# Designing a nanobody against a Sel1 repeat protein

The target is a Sel1 repeat family protein from Pseudomonadota: MSLQRLLKQNLLLVGLLLSCAGCAHFGLDSRADVAAENCYAYRYGDKLRRINFAQAFDWCHRSANWGDANGQTILGELYYLGLGGEKNIALATKWYAKAAKQGHAHGQYMLYRVYVNSPNLEQRQQADYWLQQATGSGYKLAVQLSNQGS

The starting nanobody, numbered sequentially along its chain: QVQLQESGGGLVMTGGSLRLSCAVSGRPSNRYFMAWFRQAPGKEREFVSGMQPYSSDTYSADSVKDRFTISRDKTKNTVYLQMNSLKPEDTAVYYCAALVGLYRPDYSDKESYDYWGQGTQVTVSS

Predicted complex (target, then binder):
Amino acid sequence: MSLQRLLKQNLLLVGLLLSCAGCAHFGLDSRADVAAENCYAYRYGDKLRRINFAQAFDWCHRSANWGDANGQTILGELYYLGLGGEKNIALATKWYAKAAKQGHAHGQYMLYRVYVNSPNLEQRQQADYWLQQATGSGYKLAVQLSNQGS
Amino acid sequence: QVQLQESGGGLVMTGGSLRLSCAVSGRPSNRYFMAWFRQAPGKEREFVSGMQPYSSDTYSADSVKDRFTISRDKTKNTVYLQMNSLKPEDTAVYYCAALVGLYRPDYSDKESYDYWGQGTQVTVSS
């Protein structure tokens, strides 16, 4: 089954499955906000939802495709660590880059992390740029690194 | 990138109520863990209440959890702190804060937050 066909089937199944347990959320579920909420909740847990990387992977893929920078960053992490799906640094880098270009501080820092260790020279040459962007966005680890290197 | 502006502070009698507002400019406030902190004279800034991204899940310090309620209005991009049954010990400058990182930090630690408002004074008189 192709990824595209699986994604289409998952969108339909998620809509049907959530009509019972999550009706309040899914009754308005054409919206990217529900996907972003579930992405975050299954990655980090909340009062109603325990951490579940398989669910996080599915919801974060939907959230990221809708353009949500938190979802793109979390999906990048899931690919980077192989949580809820296969480990894939190339896909992690793609999603971190999308989040970073939207100004997402955490995504910018993770793009720096991937680029600084990349076998690709062009990516290594961009690493300092993304560290500077993350520092300007106030991401704590980036600020710490910038202070140490000065 | 994100600017926070508090309002709604003032003088109130013990037992009274106030609602603080935090207007968020830039990105939608539901993308961040949003929190209220307060600082009484001569004391450290302390966590009051916080709200998880995207959901209605909230967290409050034990001293306020039955009296203060954090909420948000997505349409106005504003976060509120409803303060009821106020006591003189609630007198402080109240600050709105936003956490932009996604890693799960200690949300009650002021050092975890990236953006801060200017603060609004709340004074509870006897």

All structures and binding outcomes here are computational estimates, and none has been measured.

## Tyrosine in place of Arg27, lysine in place of Asn30

Do these two CDR1 substitutions damage the interface? Yes, predicted binding suffers greatly, so the starting design stays.

Arg27 only grazes target Gln102, and Asn30 has no lasting partner, yet the variant cannot be placed reliably on the target. Such sparse contacts do not explain the loss.

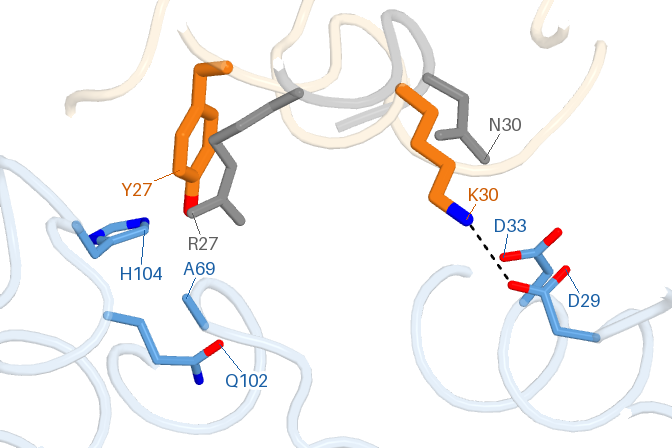
Tyrosine and lysine (orange) in place of Arg27 and Asn30 (gray), with target residues including Asp33, Gln102 and His104 (blue). The close-ups each come from a single predicted structure, whose polar contacts are dashed; the discussion ignores those that don't recur across predictions.

## Threonine in place of Asn30

Is it true that threonine at this CDR1 position would cost some binding? No, predicted binding is retained, though without a gain, and Asn30 stays.

Neither side chain touches the target consistently, which may be why the exchange matters so little.

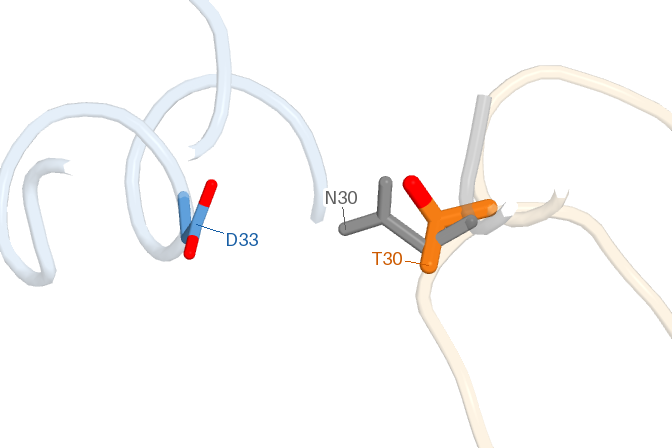
Threonine in place of Asn30, with target Asp33.

## Histidine in place of Ser55

What is the expected outcome of histidine here in CDR2? Probably unchanged binding, so Ser55 remains.

Histidine rests against target Glu37 as serine does and adds a hydrogen bond to target Asp46, while binder Arg27 gains one to the backbone of target Gly103. Extra hydrogen bonds may only repay the cost of displacing water.

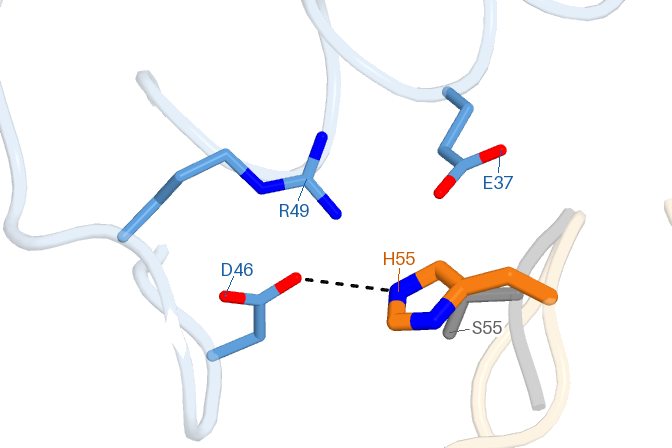
Histidine in place of Ser55, with target Glu37, Asp46 and Arg49.

## Isoleucine in place of Leu102

This conservative CDR3 substitution would impair recognition: true? True, modelled recognition is impaired, and leucine is kept.

Leu102 nestles among target Tyr44, Asn70, Thr73, Ile74, His104 and His106, with backbone hydrogen bonds to Tyr44 and His106. Isoleucine yields no dependable binding arrangement. It branches closer to the backbone, which may fit this pocket poorly.

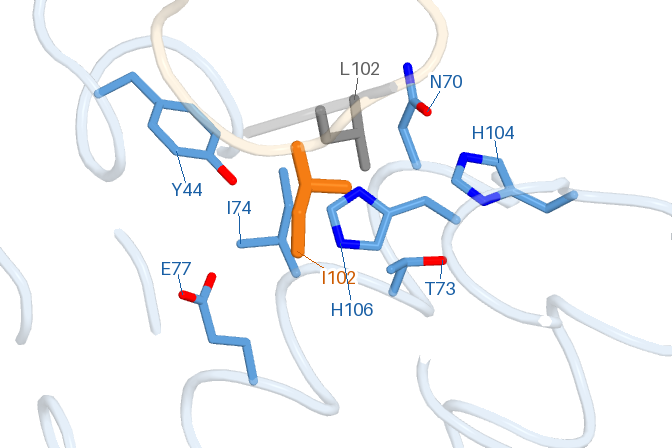
Isoleucine in place of Leu102, with target residues including Tyr44, Ile74 and His106.

## Proline in place of Asp57

Does proline in CDR2 damage the interface? No, it is predicted to benefit binding, and this becomes the best design so far.

Asp57 hydrogen-bonds to the backbone of target Lys47 but holds a negative charge near target Asp46. Proline lies against both and reaches target Leu48, while binder Gln52 gains a hydrogen bond to Asp46. Relief of charge repulsion is a plausible cause, perhaps helped by a stiffer loop.

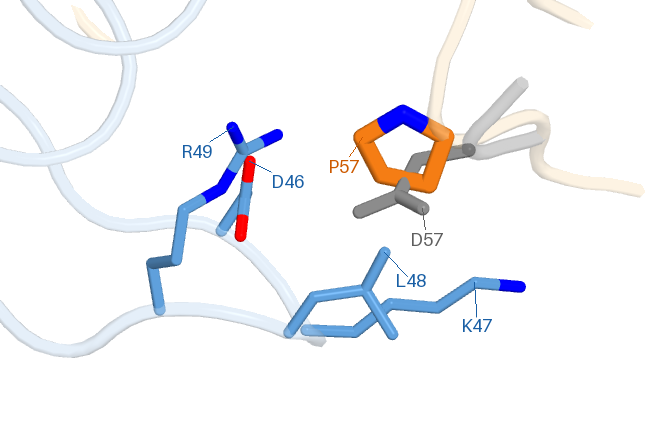
Proline in place of Asp57, with target Asp46, Lys47, Leu48 and Arg49.

## Glutamate in place of Gly101, glutamine in place of Leu102

True or false: would this CDR3 pair cost some binding? True, much predicted binding is lost, and both are dropped.

Glutamate presses on target Tyr139, which glycine only brushes. Glutamine keeps most of leucine's contacts and adds hydrogen bonds to target Asn70 and His104, but binder Tyr115 loses target Gly138. Burying a polar amide may be costly, although either substitution could be responsible.

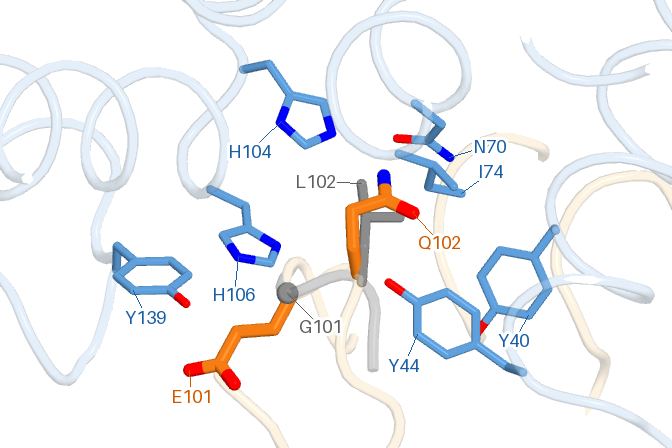
Glutamate and glutamine in place of Gly101 and Leu102, with target Asn70, His104 and Tyr139.

## Asparagine in place of Arg27

What should we expect from this shorter CDR1 side chain? Improved binding is predicted, and Asn27 is carried forward with Pro57.

Arginine by now lies against target Gly103, whereas asparagine merely skims it and neighbouring Gln102. Binder Arg31 shifts its packing from target Asn70 to His104, and binder Ser55 gains a hydrogen bond to target Glu37. The benefit may therefore be indirect.

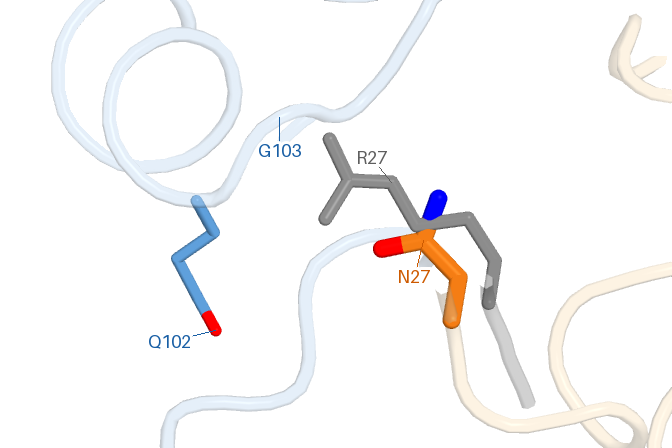
Asparagine in place of Arg27, with target Gln102 and Gly103.

## Glutamate in place of Arg31, aspartate in place of Pro57

These acids in CDR1 and CDR2 would impair recognition: true? True, computed recognition falls sharply, and neither is kept.

Before the change, Arg31 contacts target Asn70 and His104, and Pro57 the target's Asp46 loop. Afterwards, no convincing complex emerges. Both acids could meet repulsion from the target's acidic residues, but this round cannot separate their effects.

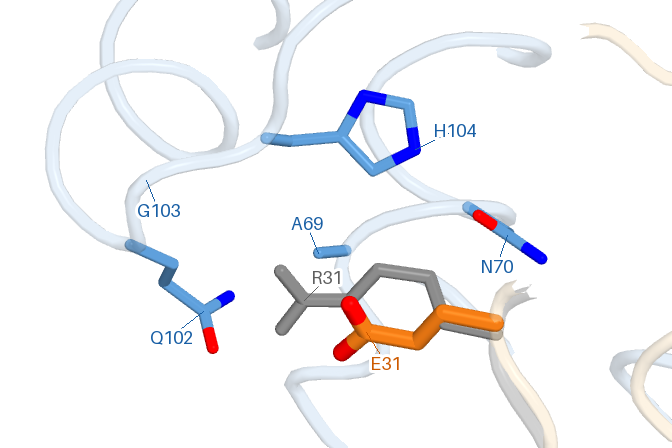
Glutamate in place of Arg31, overlaid on the earlier design's pose, with target Asn70 and His104.

## Glycine in place of Tyr59

Does removing this CDR2 ring damage the interface? Yes, predicted binding suffers badly, so Tyr59 stays.

Tyrosine leans on target Lys47, while glycine has no stable contact. Binder Gln52 and Ser55 also lose hydrogen bonds, and a salt bridge from binder Arg31 to target Asp68 does not compensate. The ring probably supports both the lysine contact and CDR2's shape.

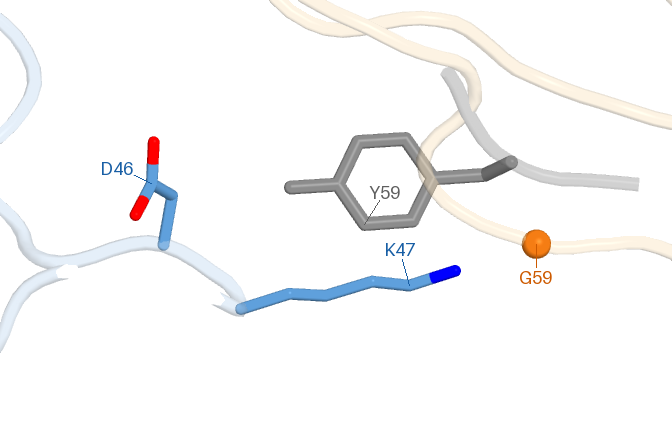
Glycine in place of Tyr59, with target Asp46 and Lys47.

## Proline in place of Gly101

Is it true that proline here in CDR3 would cost binding? Yes, the predicted loss is large, and glycine remains.

Glycine lightly touches target His106 and Tyr139. Proline instead meets target Tyr40, which binder Leu102 loses, and binder Tyr54 stops packing against target Asn70. The loop may need glycine's small size or backbone freedom.

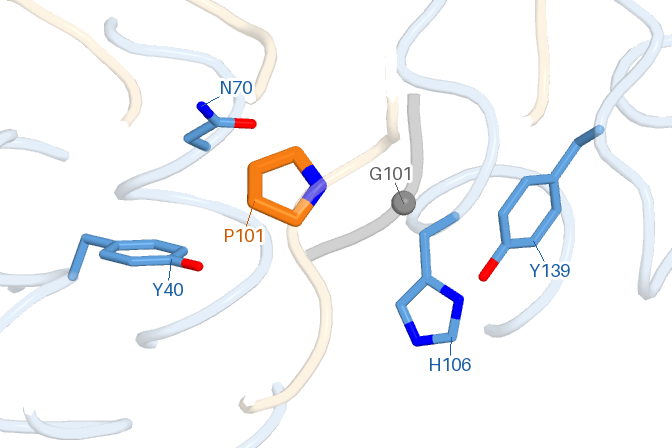
Proline in place of Gly101, with target Tyr40, Asn70, His106 and Tyr139.

## Serine in place of Pro57, phenylalanine in place of Leu102

What is the expected outcome of this CDR2 and CDR3 pair? Probably greatly diminished binding, so both are discarded.

Proline's fit along target Asp46 to Leu48 and leucine's in its pocket give way to an uncertain placement of the whole binder. Phenylalanine may be too bulky, or serine too flexible.

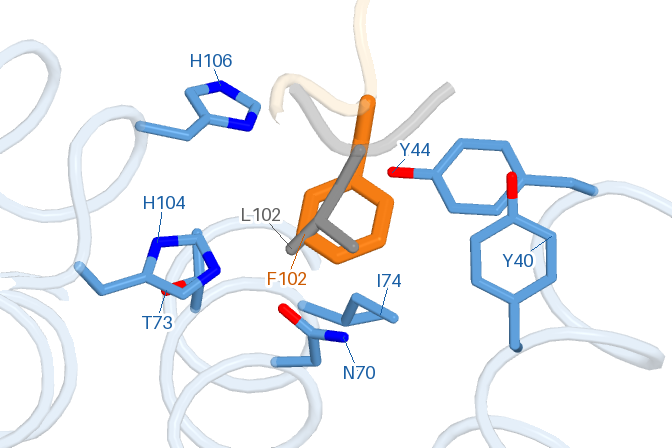
Phenylalanine in place of Leu102, with target residues including Tyr40, Tyr44 and Ile74.

## Aspartate in place of Ser55, leucine in place of Tyr59

These CDR2 substitutions would impair recognition: true? True, modelled recognition is severely impaired, and neither is adopted.

Aspartate loses serine's hydrogen bond to target Glu37, possibly through repulsion. Leucine scarcely reaches tyrosine's partner, target Lys47, and binder Pro57 loses target Leu48. Either substitution could account for the decline.

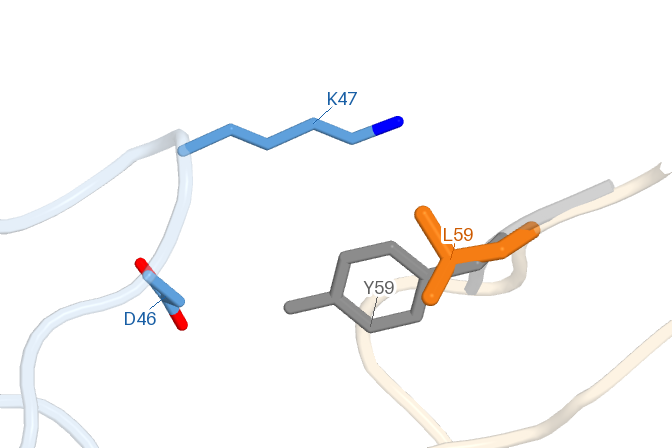
Leucine in place of Tyr59, with target Asp46 and Lys47.

## Serine in place of Asn30, arginine in place of Tyr103

Does this CDR1 and CDR3 pair damage the interface? No, predicted binding benefits, and both join the best design so far.

Position 30 stays marginal. Tyr103 only brushes target Tyr40 and Tyr44, whereas arginine makes a backbone hydrogen bond to Tyr40. Binder Arg104 settles against target Tyr44, and binder Asn27 bonds to the backbone of target Gly103. CDR3 may sit better, though neither substitution is tested alone.

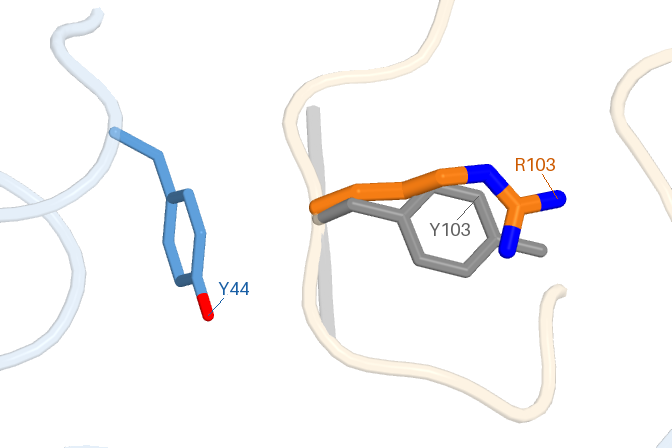
Arginine in place of Tyr103, with target Tyr44.

## Asparagine in place of Gly101

True or false: would asparagine here in CDR3 cost some binding? True, predicted binding declines, so Gly101 is kept.

Asparagine makes fuller contact with target Tyr139, but binder Leu102 and Arg103 lose their backbone hydrogen bonds to target Tyr44 and Tyr40, respectively. Again, a side chain here seems to disturb its neighbours.

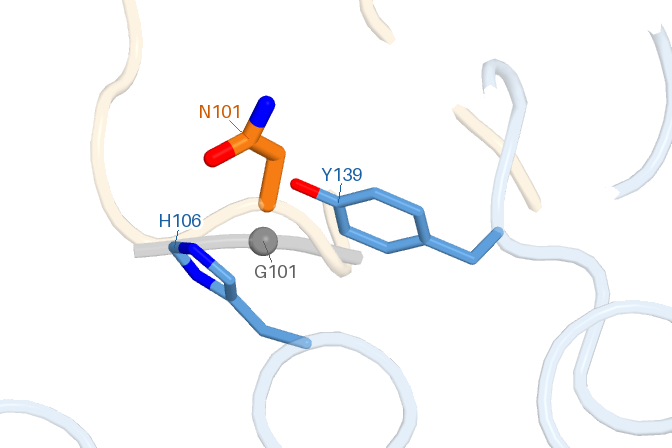
Asparagine in place of Gly101, with target His106 and Tyr139.

## Phenylalanine in place of both Arg103 and Tyr115

What is the expected outcome of two phenylalanines in CDR3? Probably diminished binding, and neither is retained.

Phe103 loses the backbone bond to target Tyr40 and hardly meets target Tyr44. Phe115 rests on target Ser137 and Gly138 but lacks the hydroxyl to bond with Gly138's backbone. Either missing bond may matter.

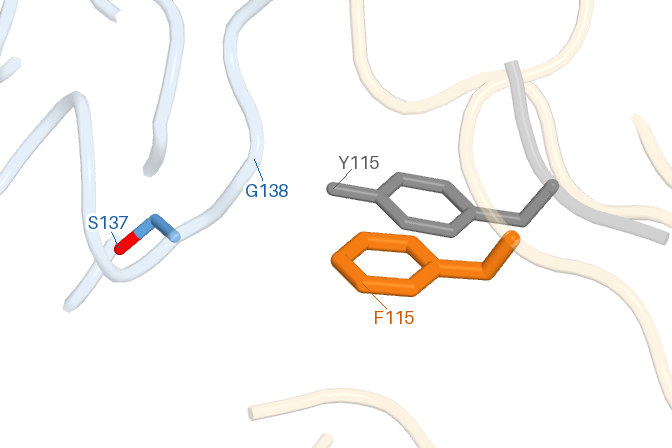
Phenylalanine in place of Tyr115, with target Ser137 and Gly138.

## What this target wants from a binder

The best design overall carries Asn27, Ser30, Pro57 and Arg103, and is predicted to bind far better than the start: QVQLQESGGGLVMTGGSLRLSCAVSGNPSSRYFMAWFRQAPGKEREFVSGMQPYSSPTYSADSVKDRFTISRDKTKNTVYLQMNSLKPEDTAVYYCAALVGLRRPDYSDKESYDYWGQGTQVTVSS

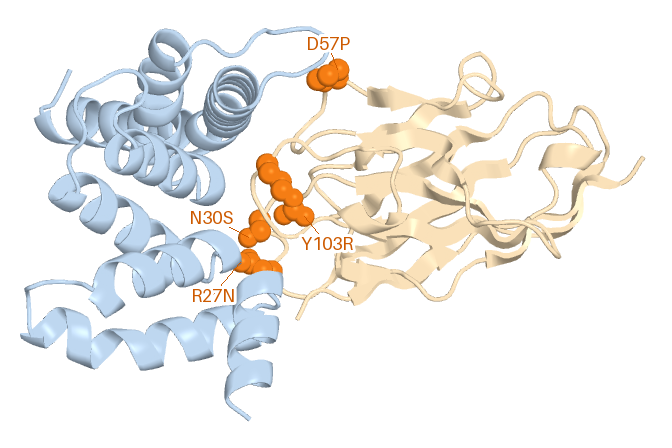
The final complex, with the target pale blue, the binder pale orange and the substituted side chains as orange spheres.

In CDR3, the predictions favor leucine at 102, seated among target Tyr40, Tyr44, Asn70, Thr73, Ile74 and His104, with glycine before it. They also favor Arg103 and the hydrogen-bonding Tyr115, though both are judged only in paired substitutions.

In CDR2, they favor uncharged proline at 57 and aromatic tyrosine at 59 against the target's Asp46 to Leu48 loop. Binder Gln52, Pro53 and Tyr54 also carry the modelled interface but are never varied. In CDR1, asparagine is preferred to arginine at 27, and Arg31 forms a salt bridge with target Asp33.

The predictions argue against acids near target Glu37 and Asp46, side chains at binder position 101, reshaping Leu102 and removing Tyr59's ring. Added contacts alone do not ensure better predicted binding.